Side-chain replacements in a minibinder against a PRD domain-containing protein

The target is a PRD domain-containing protein from Enterococcaceae.

Target sequence: MIRQKLIVLEESGIIDAEVHNYVLAVCEYLKEKQVIKEEQEADVFLTHLAMAAARQKSGEKVNALEPFIKEQIISDPQYLHSQSLWQELSELAAIDFDDSELDYFYLHICNMLNEG

Starting binder: SKLFRKYLLLVGVVRADGVQTEEGVRAAIDLVMDPDDSPEAVEILLDIARQMAEAFRNGDEERLTEIFRDAYNRVR

The predicted pose of the binder on its target:
């Protein structure tokens, strides 16, 4: 699903080739580290990552998650793991992510880790 | 709970993309929900996503906060 979605997103001009390749690299990294067994486990996170990366290139900002939602993310048993994993993933490309994106990454990574 | 986790995931998708259309709501539900999720869970989250989309269309941040909080109490 993610591979087909990336093709459509690039053909439509929503993401460029750099974003497309970055998301694929993240997908391969997750498989190599056995964070996921099947690509489907990361579909939501990788879809979000593609859109987030495109936002950095266009200069768009995402609205912050509401404080009570952030409280739920912080209380997730996987929260510290999600922060550590994001540090690894963010270094796979030279895209700088605005701080407003971080809680969304933690939310989606926690979900992925809990489902995997 | 499983429903609560799906709610959080839905919030993350819909809030980030500012989903405003029925088509976008349906796509978010299709992304977040599993084939074996109950029809009741799908209806609850679909209803919540539609309210979020309306609030996004209206630019109503206070309504969004209210929707998120009310939905949290509904699904916890």
């Amino acid at each position: 699903m993610i591979r087909q979605k990336l093709i459509v997103l690039e053909e439509s001009g929503i993401i460029d080739a750099e974003v497309h390749n970055y998301v694929l690299a993240v997908c391969e990294y997750l498989k190599e580290k056995q964070v996921i067994k099947e690509e489907q486990e990361a579909d939501v996170f990788l879809t979000h990552l593609a859109m987030a990366a495109a936002r950095q290139k266009s200069g768009e900002k995402v609205n912050a998650l509401e404080p009570f939602i952030k409280e739920q993310i912080i209380s997730d048993p996987q929260y510290l793991h999600s922060q550590s994993l994001w540090q690894e993933l963010s270094e796979l490309a030279a895209i700088d992510f605005d701080d407003s994106e971080l809680d969304y990454f933690y939310l989606h990574i926690c979900n992925m880790l809990n489902e995997g | 709970s499983k429903l609560f986790r799906k709610y959080l995931l839905l919030v993350g998708v819909v809030r980030a993309d500012g989903v405003q259309t029925e088509e976008g709501v349906r796509a978010a539900i299709d992304l977040v929900m599993d084939p074996d999720d109950s029809p009741e869970a799908v209806e609850i989250l679909l209803d919540i996503a539609r309210q979020m989309a309306e609030a996004f269309r209206n630019g109503d941040e206070e309504r969004l906060t209210e929707i998120f909080r009310d939905a949290y109490n509904r699904v916890r």

Every structure and binding outcome here is a computed prediction, not a measurement.

1. Up, down or flat: where do D17→E and Y72→L together take binding? Result: Up, by prediction. In the binder's first helix, E17 keeps the salt bridge to target R55 and also reaches target M51, plausibly through its extra length. In the fourth helix, L72 lies against target F68 and Q72, as tyrosine did. Neither replacement can be credited alone, and both enter the incumbent, the best design so far.

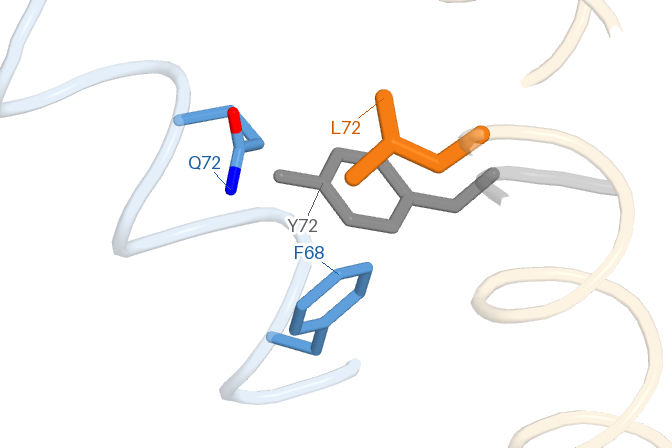
Y72→L beside target F68 and Q72, with the old side chain gray, the new one orange and target residues blue. These views use one predicted model apiece and draw its polar contacts as dashes; the text goes by what most predictions agree on, which may be fewer bonds.

2. Suppose the incumbent receives E17→F: what happens? Result: Binding is predicted to weaken. Phenylalanine still meets target M51 but cannot pair with target R55, suggesting that the negative charge matters. E17 stays.

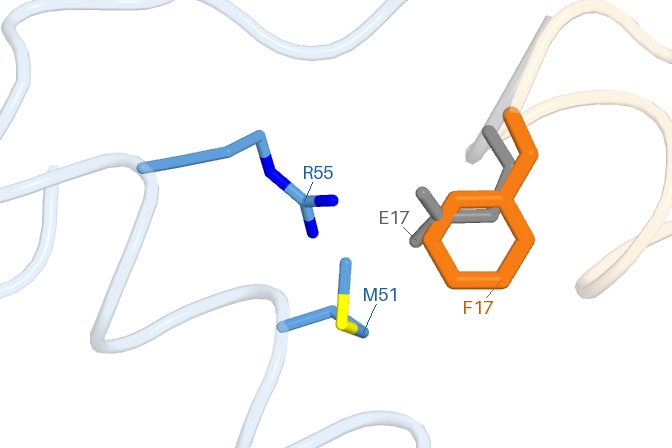
E17→F with target M51 and R55.

3. Does L72→Q help or harm? Result: Neither, in the prediction. Glutamine still touches target F68, while binder positions 72 and 76 both let go of target Q72, apparently at little cost. The incumbent keeps leucine.

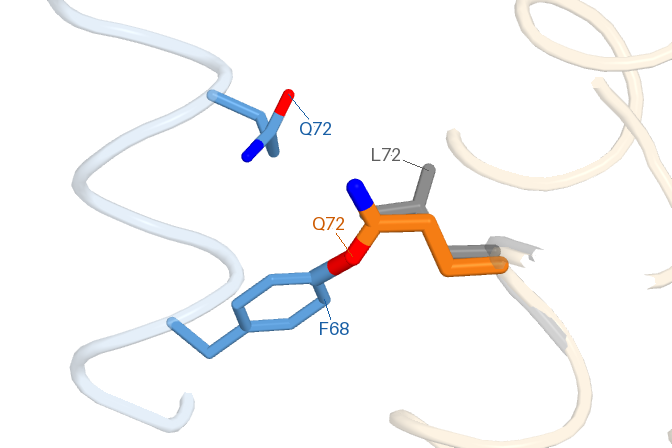
L72→Q with target F68 and Q72.

4. What is your call on L8→H with A16→L: keep, cut or indifferent? Result: Cut; predicted binding is far worse. In the incumbent, these first-helix positions touch target Q72 and Y104, respectively. The variant cannot be placed reliably on the target, so no new contacts explain the loss.

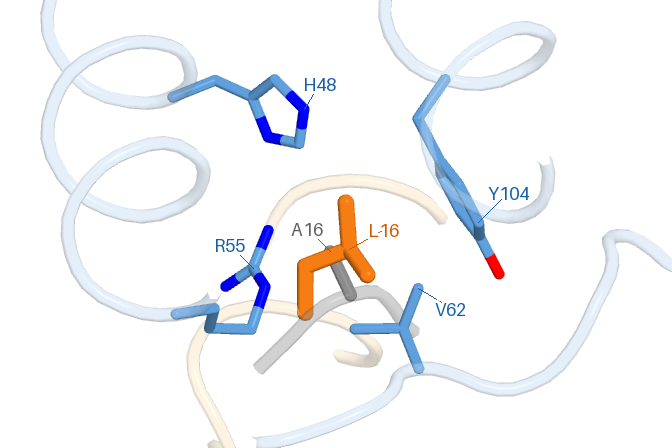
A16→L with target H48, R55, V62 and Y104.

5. Does A16→W send binding up, send it down or leave it flat? Result: Far down, as modelled. Where alanine rests only on target Y104, tryptophan adds neighbours including target H48, R55 and F105, and hydrogen-bonds to target E101. Binder L31, however, loses target T47. The large ring probably crowds the site and shifts the binder, despite the added contacts.

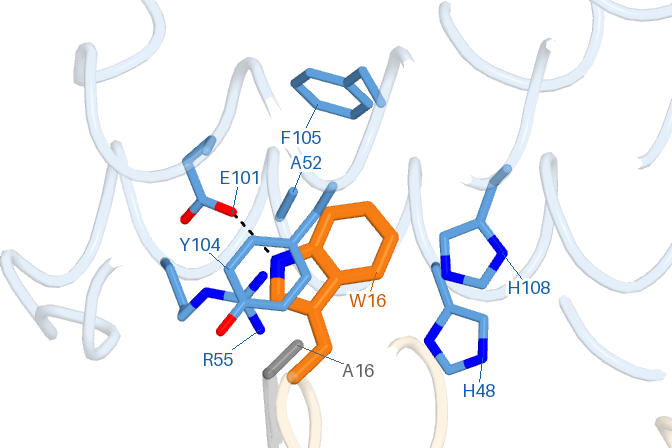
A16→W with target H48, A52, R55, E101, Y104, F105 and H108.

6. What happens if L9→A is introduced into the first helix? Result: Binding is expected to improve. Alanine gives up leucine's packing against target V44 and N111 and only grazes the surface, but binder R5 gains hydrogen bonds to target N111. The smaller side chain may let the helix settle closer. A9 joins the incumbent.

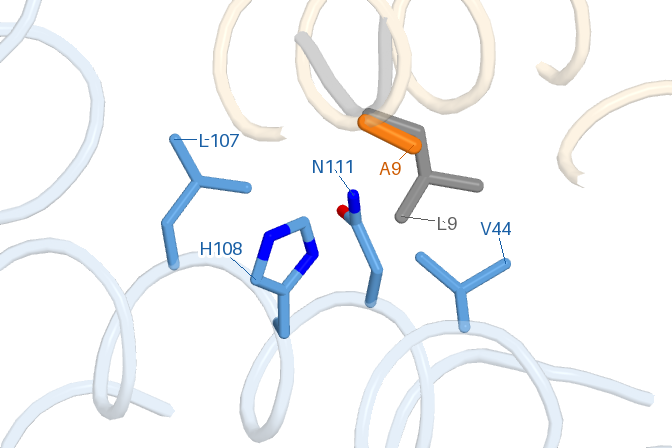
L9→A with target V44, L107, H108 and N111.

7. Plainly, do R5→I and L31→F help or harm? Result: They harm predicted binding. Isoleucine cannot keep arginine's salt bridge to target D76, and on the second helix F31 retains target V44 and T47 but loses D43. Binder E17 also parts from target M51 and R55. The disturbance seems to spread, and neither replacement can be blamed alone.

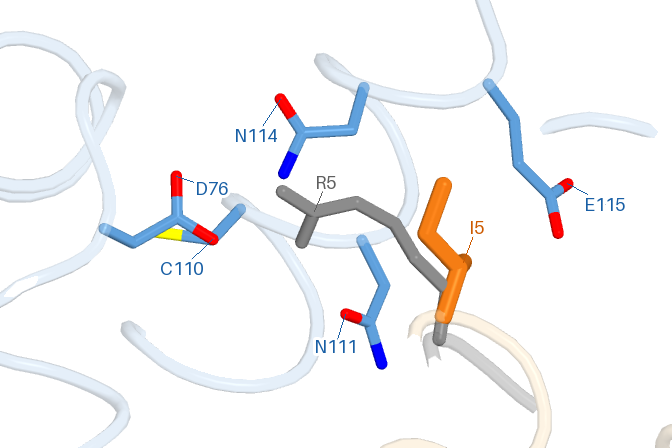
R5→I with target D76, C110, N111, N114 and E115.

8. Keep, cut or indifferent on A16→W with L64→H? Result: Cut; computed binding falls steeply. Tryptophan again pushes in among target H48, R55 and Y104, and binder E17 loses its salt bridge. Binder position 64 only brushes target E66 with either side chain. Tryptophan is the likely cause, since it does similar damage alone.

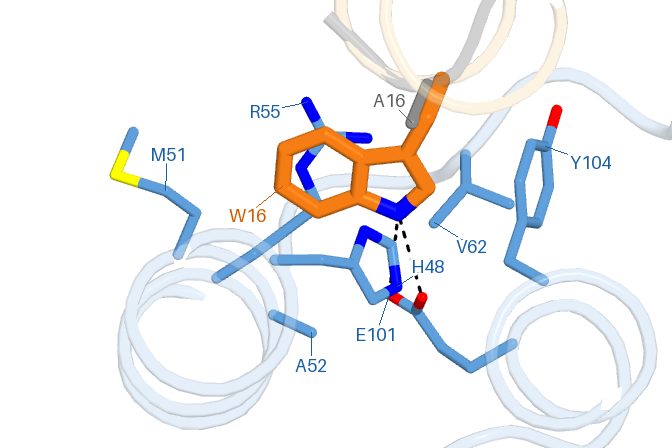
A16→W with target H48, M51, A52, R55, V62, E101 and Y104.

9. Is binding up, down or flat with A9→R and E17→R? Result: Down, in the model. R9 gains packing against target V44 and a salt bridge to target E115, while R17 abandons target M51 and R55. Reversing the charge near a target arginine could be responsible, as could restoring bulk at binder position 9.

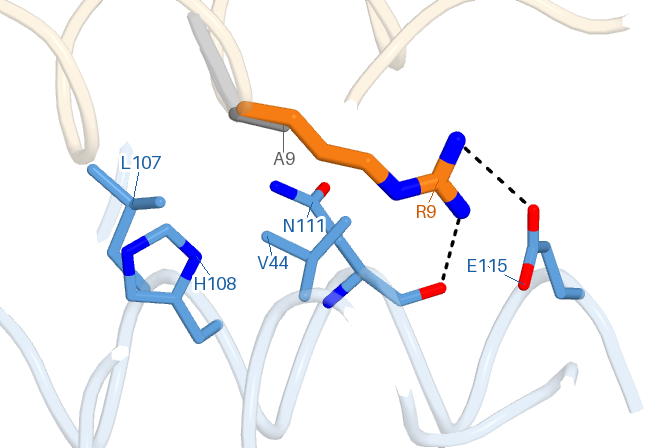
A9→R with target V44, L107, H108, N111 and E115.

10. Suppose L8→E and E17→D arrive together: what follows? Result: Predicted binding weakens greatly. E8 trades leucine's contact with target Q72 for a negative charge near target D76, which probably repels it. The shorter D17 still pairs with target R55 but no longer reaches M51. Both may contribute.

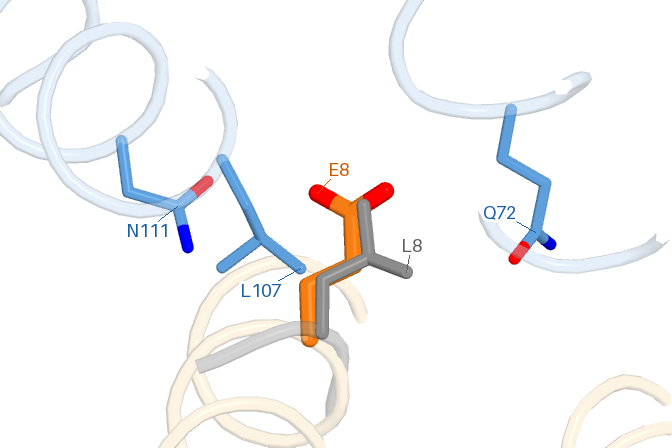
L8→E with target Q72, L107 and N111.

11. Now that the incumbent carries A9, is L72→Q a help or a harm? Result: Neither, really, by prediction. Glutamine again keeps target F68 and loses target Q72, while binder L8 picks up target I69. Binder position 72 appears to tolerate a polar side chain, though leucine remains in the incumbent.

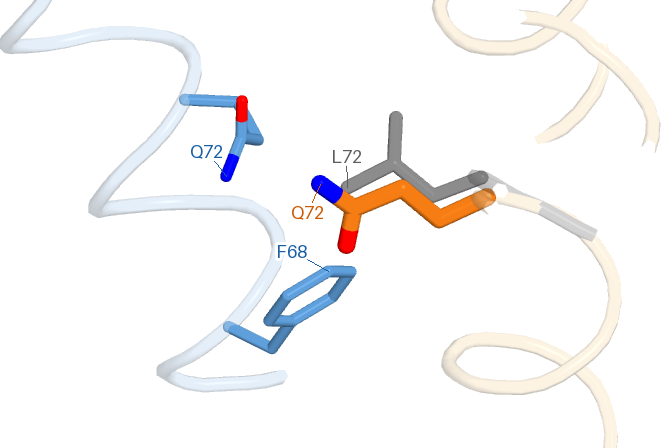
L72→Q with target F68 and Q72.

12. How would you call G12→T: keep, cut or indifferent? Result: Cut; modelled binding is much worse. This first-helix glycine lightly touches target H48, Y104, L107 and H108. Threonine adds packing and a hydrogen bond to target H108, but binder V11 loses target I69, and binder R15 loses hydrogen bonds to target N63 and A64. Even a modest branched side chain may prop the helix away.

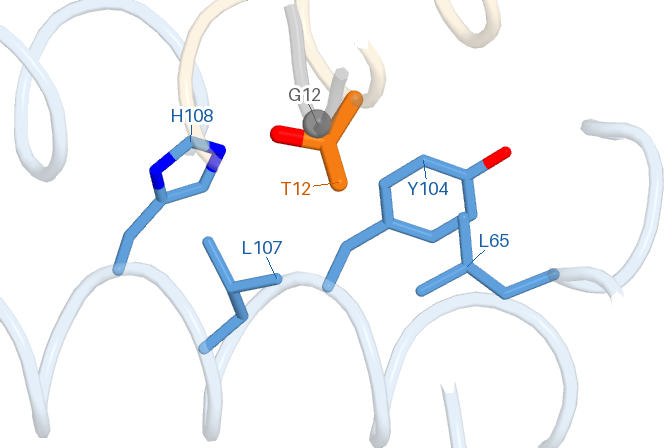
G12→T with target L65, Y104, L107 and H108.

13. Up, down or flat for A16→M? Result: Sharply down, as computed. Methionine extends beyond target Y104 to H48, M51 and R55, while binder R15 loses contacts along the target loop from N63 to L65. A flexible chain fares badly here just as a rigid ring does, which points to size as the problem.

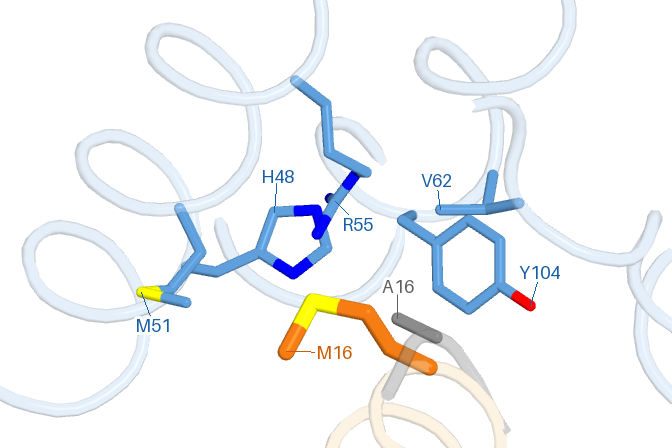
A16→M with target H48, M51, R55, V62 and Y104.

14. If the fourth helix takes E61→D, what becomes of binding? Result: Little change is predicted. Glutamate sits near the like-charged target E66, whereas aspartate makes no lasting contact with the target. Any repulsion relieved is presumably minor, or is offset as binder R15 loses its hydrogen bond to target A64. E61 stays.

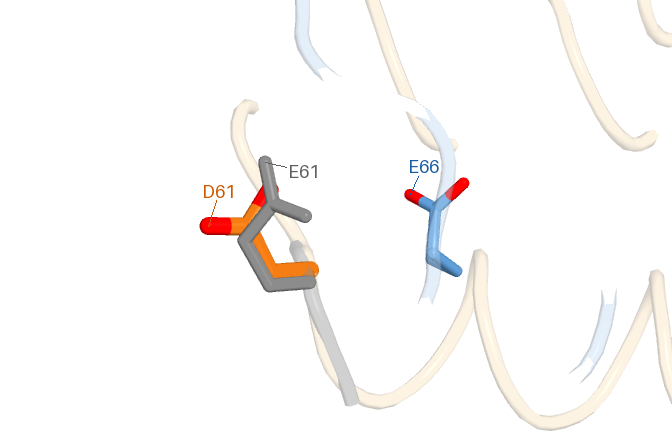
E61→D with target E66.

15. Does the binder replacement F68→I help or harm? Result: It helps predicted binding. On the fourth helix, phenylalanine lies against target E66 and F68, whereas isoleucine meets target F68 and I69, a more hydrophobic pair that may suit it better. Binder Y7 and L8 also gain contact with target I69, although binder V11 loses it. I68 joins the incumbent.

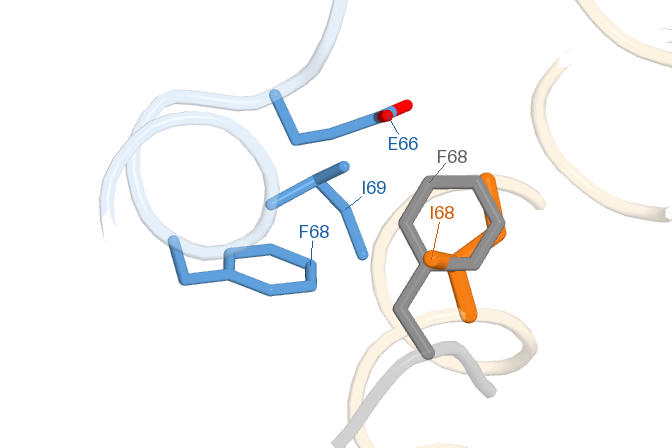
F68→I with target E66, F68 and I69.

16. A9→L with V13→A: keep, cut or indifferent? Result: Cut; expected binding worsens. Leucine presses against target N111, and binder R5 loses its hydrogen bonds to that residue, mirroring trial 6. A13 also gives up valine's faint contact with target V44 and H108. Bulk at binder position 9 is a likely cause, though this trial does not isolate it.

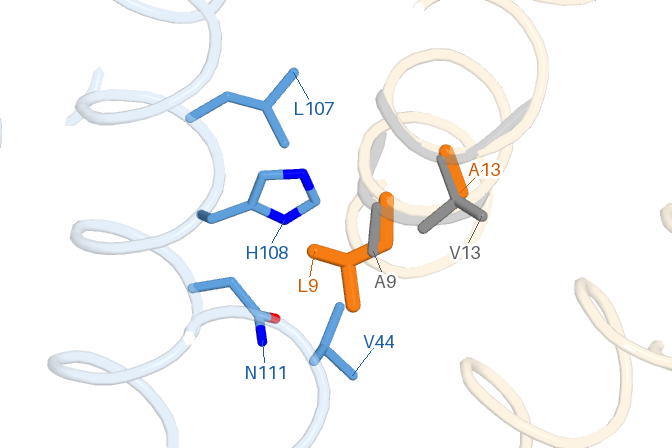
A9→L and V13→A with target V44, L107, H108 and N111.

17. Suppose the binder takes R5→P and R69→K: what then? Result: Predicted binding hardly changes. Proline loses the salt bridge to target D76 but keeps a backbone hydrogen bond to target N111, and lysine rests on target F68 as arginine did. That salt bridge therefore looks dispensable, and its loss alone is unlikely to explain trial 7. The incumbent retains both arginines.

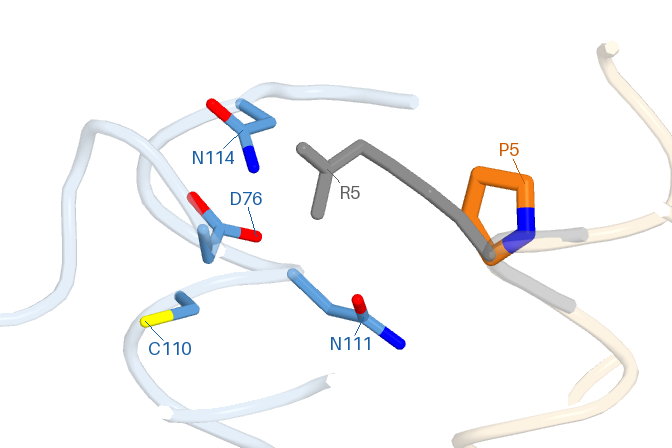
R5→P with target D76, C110, N111 and N114.

18. Help or harm: which does L8→Y bring? Result: Harm, according to the prediction. Tyrosine touches target I69, Q72 and L107 just as leucine does, but binder F4, Y7 and T65 lose target Q72, I69 and F68, respectively. The larger ring may unseat its neighbours, and leucine stays.

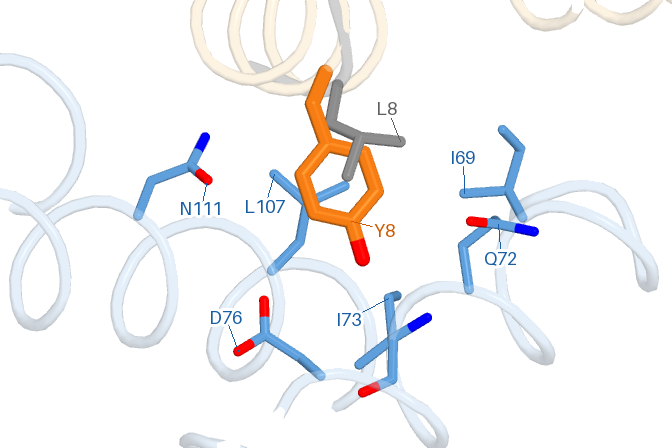
L8→Y with target I69, Q72, I73, D76, L107 and N111.

The best design overall is the incumbent from trial 15. It carries L9→A, D17→E, F68→I and Y72→L, and is predicted to bind far better than the start, with a confidently modelled interface.

Final binder: SKLFRKYLALVGVVRAEGVQTEEGVRAAIDLVMDPDDSPEAVEILLDIARQMAEAFRNGDEERLTEIIRDALNRVR

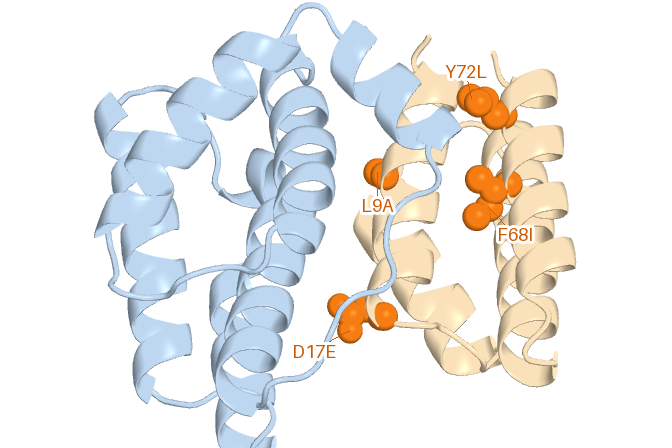
The whole final complex, with the target pale blue, the binder pale orange and side chains that differ from the start as orange spheres.

What, then, does this target want? The predictions favor a first helix with small side chains where it seems to lie closest: alanine at 9 near target N111, and glycine at 12 and alanine at 16 near target Y104. Around these, they favor leucine at 8 against target I69, Q72 and L107, and glutamate at 17 reaching target M51 and R55. Binder R15 pairs with target E66 and binder L31 covers target D43, V44 and T47, though neither is tested alone.

On the fourth helix, the predictions favor isoleucine at 68 against target F68 and I69. Binder positions 5, 61, 69 and 72 tolerate at least some change. The things to avoid are bulk at 12 or 16 and probably at 9, tyrosine and probably an acid at 8, and loss of the acid at 17. A side chain that gains contacts of its own can still lower predicted binding, apparently by costing other residues theirs.